Scientist: The target is a DUF1476 domain-containing protein from the Rhizobium/Agrobacterium group, with this sequence: MKSIAQRARTLEAKFAHDQEVHFKVEAQRNKLMGLWAASLMNRQDADTYADDLCLYGVEQPEGVLNRLKQDLEGAGVRIGEDVIHSQMVTLLRQAHEVLHTNGH

The starting design is a 90-residue minibinder: SNIYEIMLKEVLDEVQAEGSVSEKNIQQLITLISKTLAPKRAKRALKRAKRELADPGKMGELVTYLLKAGYVILFIAEKRAAKEAAAANN

Here is the predicted structure of the unmutated complex.
């Protein structure tokens, strides 16, 4: 007979699985944003920059846009916050497509 | 794939499959993540883990953070491995 504790543990496992998909999509979006920004900055370390941005998004999920804005400005790239936000929306959609294709 | 990435995935799979988080598994996740992250990030992760372990009301946030960090670390490793494999086939 399943207890309330057993049912609660089952719900936590489903929650963790749902979170895994969200983490992967968000990480993919941040990777793509990092590569895009690195290209604009003419960086030679694009993969390293993008991977660091993914890890930054773990620590500061709501700070990714501001980090990108600061880095681009520091490299002399003039780009509006609205353009960065629009790119984040677009690349989130692309990240969903990539991970759904690779997942099935 | 290095041994730490394999251990991280195994620990994450066990945590996900059991549906609960023991203090031992939490400590294993903290240790593995801190050994995998660059020193500056590892220091911040350890400081956060120490703070949130001390507050029972923060356990869910800590578990979510540790799982997210682990999956992102694994994601980075998988993408690097795939890129290296593609280069070797050229």
């Amino acid at each position: 007979m399943k207890s309330i504790a057993q049912r609660a543990r089952t719900l936590e496992a489903k929650f963790a699985h749902d979170q895994e998909v969200h983490f992967k999509v968000e990480a993919q979006r941040n990777k793509l944003m990092g590569l895009w920004a690195a290209s604009l900055m003419n960086r030679q370390d694009a993969d390293t920059y993008a991977d660091d941005l993914c890890l930054y998004g773990v620590e500061q999920p709501e700070g990714v846009l501001n980090r990108l804005k600061q880095d681009l400005e520091g490299a002399g790239v003039r780009i509006g916050e609205d353009v960065i936000h629009s790119q984040m929306v677009t690349l989130l959609r692309q990240a969903h497509e990539v991970l759904h294709t690779n997942g099935h | 794939s290095n041994i730490y990435e394999i251990m991280l995935k195994e620990v994450l799979d066990e945590v996900q499959a059991e549906g609960s988080v023991s203090e031992k598994n939490i400590q294993q996740l903290i240790t593995l993540i801190s050994k995998t992250l660059a020193p500056k990030r590892a220091k911040r992760a350890l400081k956060r883990a120490k703070r949130e372990l001390a507050d029972p009301g923060k356990m869910g946030e800590l578990v979510t953070y540790l799982l997210k960090a682990g999956y992102v670390i694994l994601f980075i490793a998988e993408k690097r491995a795939a890129k290296e494999a593609a280069a070797a086939n050229n």

How does it sit on the target?

Colleague: Every structure and binding outcome here is predicted, not measured. The binder's fourth helix lies against the target's helices, with Y65, K68, Y71, V72, F75 and I76 covering a surface that includes target F23, A27, C54, L55 and V58. Binder K68, R80 and K83 form salt bridges to target E26, D51 and D47, respectively. From the third helix, R41 pairs with target D52 and E59, and R44 with E59. Binder Q16, in the first helix, hydrogen-bonds to target H17.

Scientist: What does swapping the binder's K to Q at position 83 do?

Colleague: It is predicted to be beneficial, and this mutant becomes the baseline. The salt bridge to target D47 turns into a hydrogen bond from the neutral amide. Binder Q16, V21 and V72 also gain contacts with target E20, A13 and A27, respectively, so the benefit may arise elsewhere.

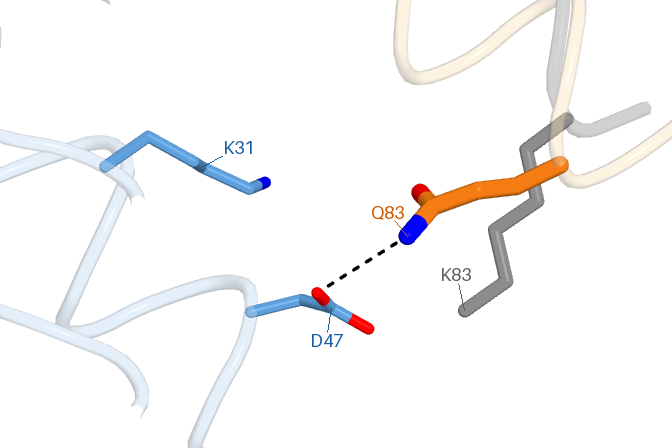
K to Q at position 83, with the old side chain gray, the new one orange, and target K31 and D47 blue. Each close-up shows one of several predicted models, with close polar atoms joined by dashes; only those that persist from model to model count as bonds in the text.

Scientist: And R to I at position 41?

Colleague: The calculation strongly disfavors it. Isoleucine rests against target L55, V58 and E59, but cannot replace arginine's salt bridges or its hydrogen bond to the target's D52 backbone. This acidic patch seems to want a positive charge.

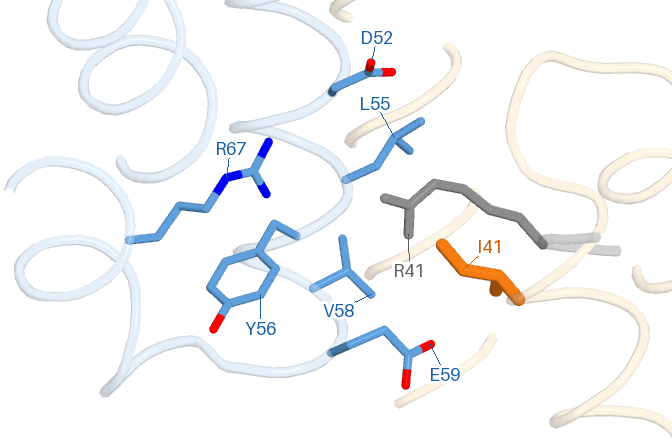
R to I at position 41, with target D52, L55, V58 and E59.

Scientist: What about A to N at position 17, in the first helix?

Colleague: That mutant is far inferior by the score. Neither residue keeps a contact with the target, though binder Q16 loses its hydrogen bond to target E20. Asparagine's poorer fit in helices may contribute.

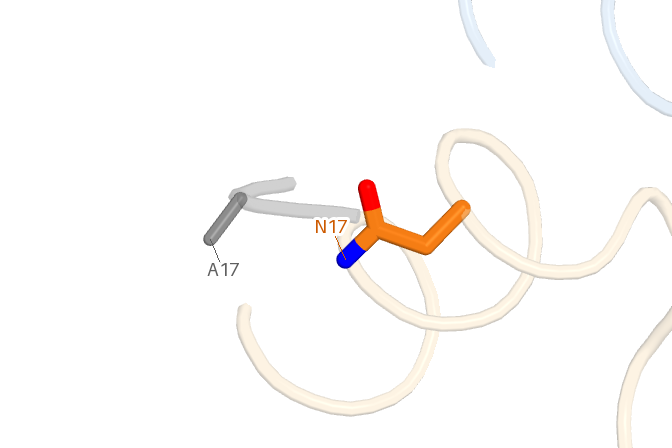
A to N at position 17, with the old binder overlaid on the new pose and no target residue near enough to draw.

Scientist: How does I to P at position 76 fare?

Colleague: It is predicted to be highly deleterious. Isoleucine lies against target D51 and L55, whereas the mutant cannot be placed reliably. Proline lacks a backbone amide hydrogen and probably disrupts the fourth helix.

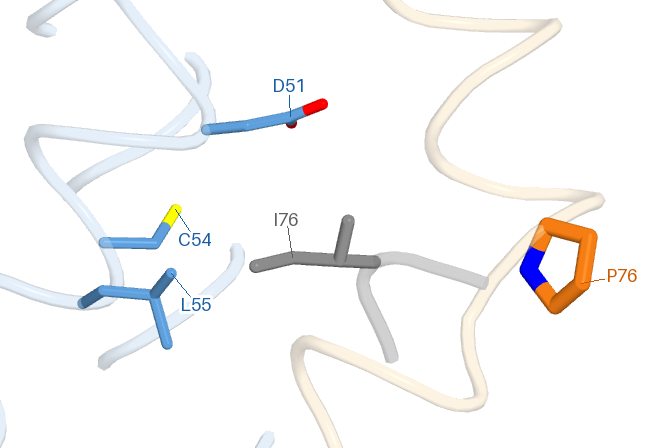
I to P at position 76, overlaid on the earlier pose, with target D51, C54 and L55.

Scientist: What happens with R to E at position 41?

Colleague: The mutant is predicted to bind much more weakly. The salt bridges vanish, and glutamate only grazes target Y56. Its negative charge is probably repelled by target D52 and E59.

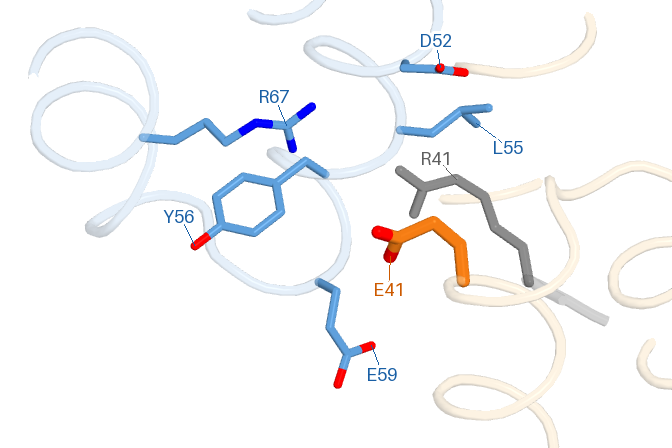
R to E at position 41, with target D52, Y56 and E59.

Scientist: And Q to M at position 83?

Colleague: It is disfavored by the calculation. Methionine touches target D47 without the hydrogen bond, the binder shifts, and its Q16 and V21 lose contacts. A polar partner seems to suit that aspartate better.

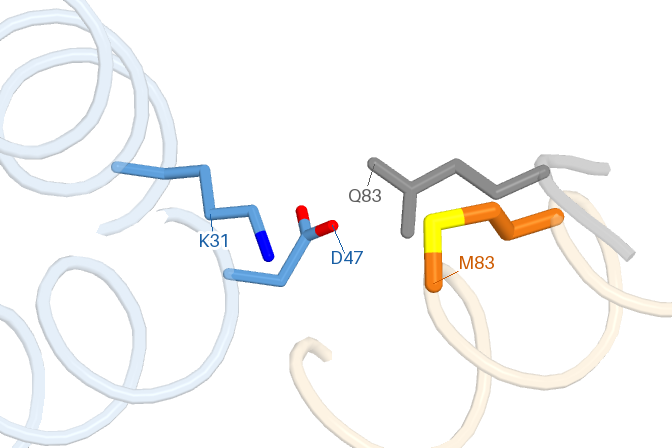
Q to M at position 83, with target K31 and D47.

Scientist: What about I to D at position 26, in the second helix?

Colleague: The swap is predicted to be severely deleterious. Isoleucine only brushes target R9, yet aspartate leaves the binder with no dependable pose. So faint a contact hardly explains that; the charge may instead disturb the binder's own packing.

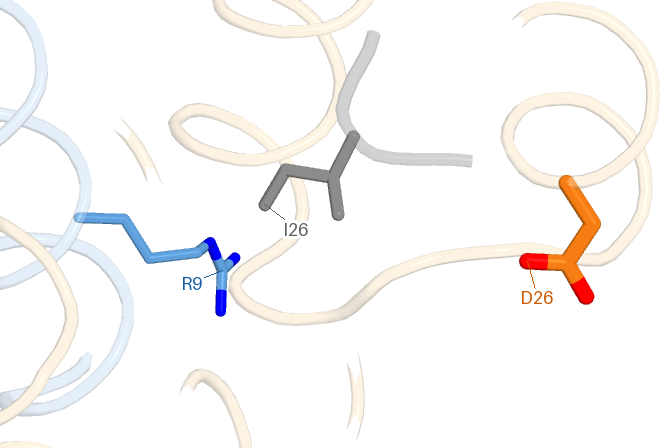
I to D at position 26, overlaid on the earlier pose, with target R9.

Scientist: How about V to Q at position 21, in the loop after the first helix?

Colleague: It is inferior by the score. Valine sits against target A13, while glutamine finds no lasting partner. The pose moves, binder Q16 loses target H17 and E20, and binder D13 nears the like-charged E20. A small nonpolar contact may help seat this loop.

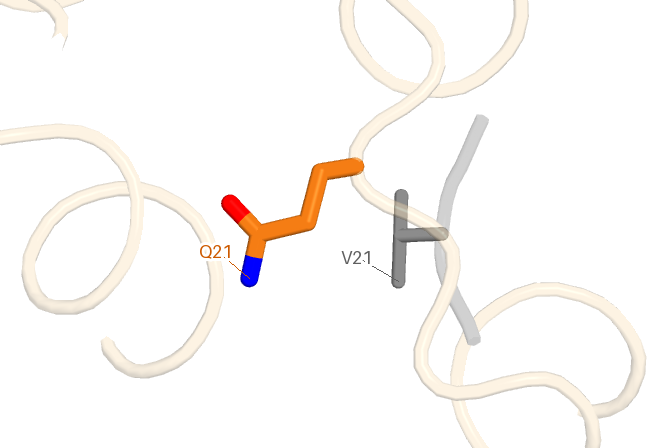
V to Q at position 21, with the old binder overlaid on the new pose and no target residue near enough to draw.

Scientist: What does A to F at position 69 do?

Colleague: This mutant is predicted to bind more tightly and becomes the baseline, keeping Q83. Alanine scarcely reaches target V58 from the fourth helix, whereas phenylalanine spreads over L55, V58 and E59. Binder R41 trades its hydrogen bond to the target's D52 backbone for packing against E59. The ring plausibly covers nonpolar surface that alanine leaves open.

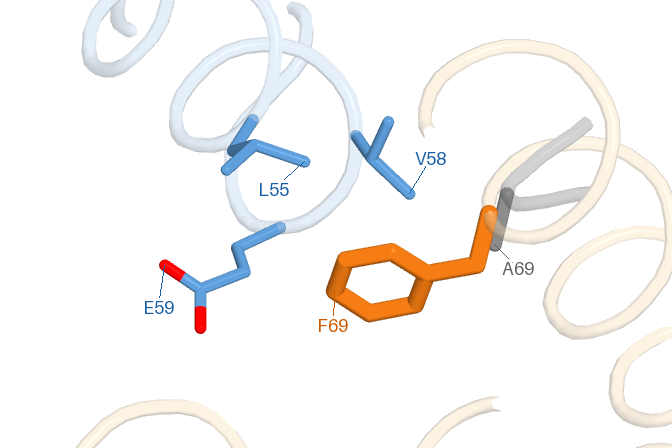
A to F at position 69, with target L55, V58 and E59.

Scientist: And S to G at position 20?

Colleague: It is predicted to be neutral, so serine stays. Serine has no stable target contact and glycine just skims target K14, suggesting that this loop side chain contributes little.

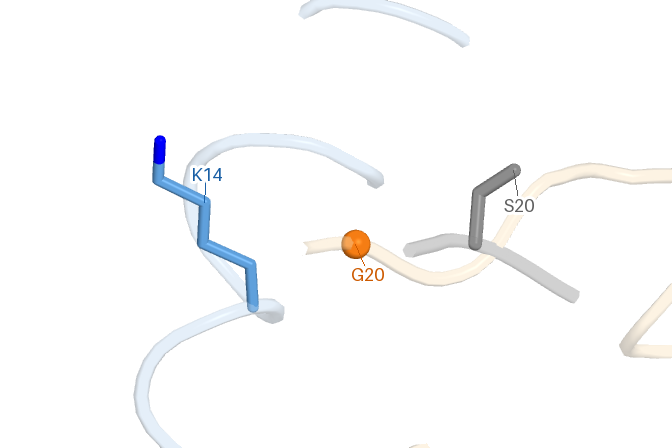
S to G at position 20, with target K14.

Scientist: What about L to I at position 67, in the fourth helix?

Colleague: It is strongly disfavored by the calculation. Leucine lightly touches target Q19 and F23, while isoleucine settles against A16 and F23, so the contacts don't explain the drop. Branching next to the backbone may suit this helix poorly.

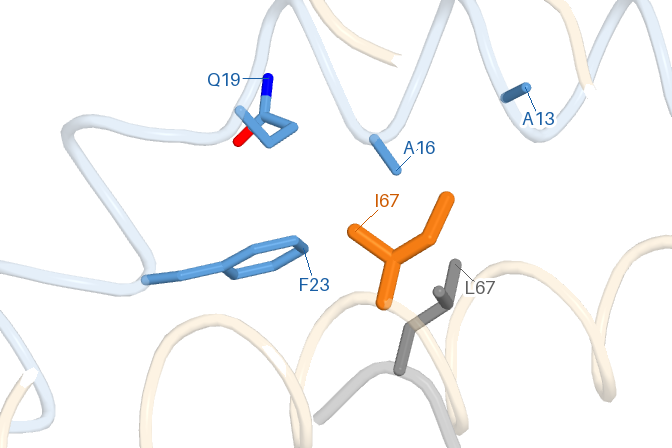
L to I at position 67, with target A16, Q19 and F23.

Scientist: How does A to E at position 17 fare?

Colleague: It is about level by the score and isn't kept. Neither residue engages the target steadily. Glutamate suits helices better than asparagine does, which could explain their different outcomes here.

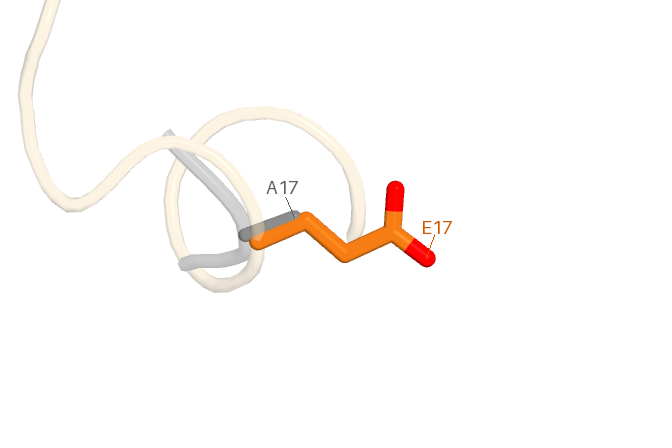
A to E at position 17, with the old binder overlaid on the new pose and no target residue near enough to draw.

Scientist: And R to V at position 41?

Colleague: The mutant is predicted to bind more weakly. Arginine bridges to target D52 and E59 and leans on L55, while the short, uncharged valine hardly reaches E59. Both length and charge probably matter.

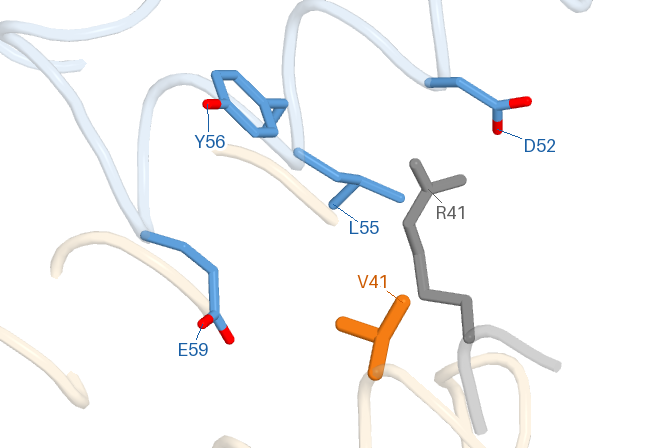
R to V at position 41, with target D52, L55 and E59.

Scientist: What happens with F to H at position 75?

Colleague: It is far inferior by the score. Phenylalanine lies across target A27, Q28 and K31, but histidine only grazes K31. The pose shifts, and a new salt bridge from binder K79 to target D51 evidently fails to compensate. The smaller, more polar ring seems a poor cover for this patch.

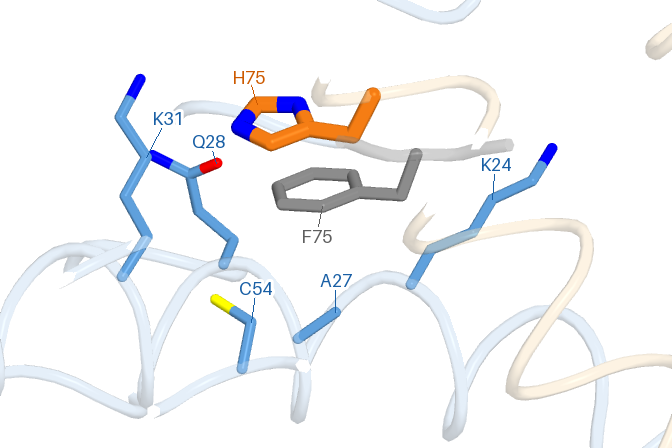
F to H at position 75, with target A27, Q28 and K31.

Scientist: What about Q to K at position 83?

Colleague: The reversal is predicted to be neutral, and Q83 stays. Lysine restores the salt bridge to target D47 in place of the hydrogen bond. Glutamine's earlier advantage doesn't show with binder F69 present, so it may depend on context.

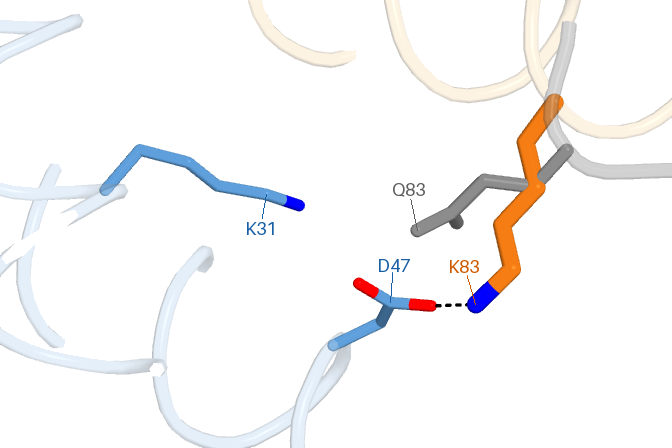
Q to K at position 83, with target K31 and D47.

Scientist: And G to M at position 19?

Colleague: The calculation has no real preference, so the baseline stands. Glycine skims target E12 and A13 from the loop, and methionine rests more fully on A13. That added contact apparently offers no net gain.

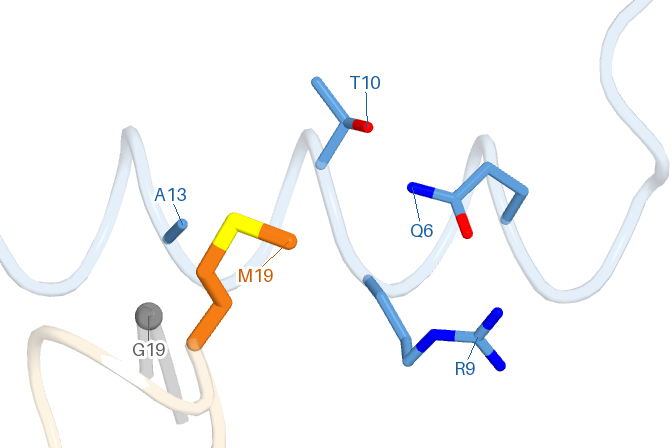
G to M at position 19, with target Q6, R9, T10 and A13.

Scientist: What does R to I at position 41 do on this baseline?

Colleague: It is again predicted to be strongly deleterious. Isoleucine keeps contact with target L55 but forfeits the salt bridges, and binder Y65 loses target V58. The nearby binder F69 apparently cannot stand in for arginine's charge.

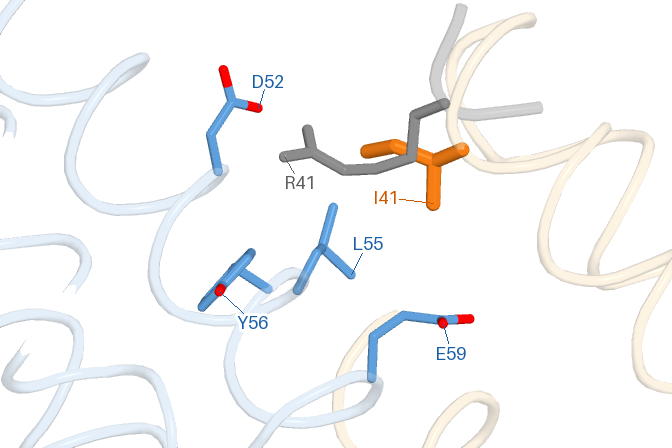
R to I at position 41, with target D52, L55, Y56 and E59.

Scientist: Which design is best overall?

Colleague: The one with K to Q at position 83 and A to F at position 69. It is far superior to the start by the score, and its interface is predicted with confidence. Its sequence is: SNIYEIMLKEVLDEVQAEGSVSEKNIQQLITLISKTLAPKRAKRALKRAKRELADPGKMGELVTYLLKFGYVILFIAEKRAAQEAAAANN

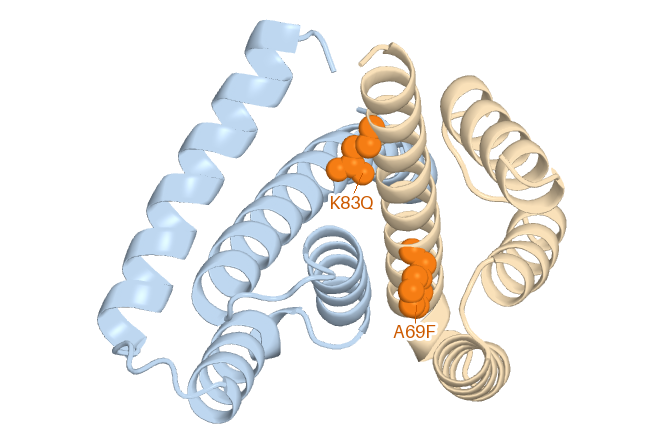
The whole final complex, with the target pale blue, the binder pale orange, and the changed side chains, F69 and Q83, as orange spheres.

Scientist: So what does this target want from a binder?

Colleague: The predictions favor an intact fourth helix with a largely nonpolar face. Binder F69 covers target L55 and V58, and binder F75 covers target A27, Q28 and K31; both sites appear to suit a large hydrophobic ring. Binder Y65, Y71, V72 and I76 complete that face, and K68 and R44 pair with target acids, though of these only I76 is tested by a swap. At position 41, arginine reaching target D52 and E59 is favored over every replacement tried. Position 83 does best with a polar partner for target D47, either glutamine or lysine, and position 21 prefers valine to glutamine.

The predictions argue against an acidic or branched nonpolar residue at binder position 41, histidine at 75 and proline at 76. They also disfavor asparagine at 17, aspartate at 26 and isoleucine at 67, where the original residues have little or no target contact, so preserving the binder's own fold probably matters too.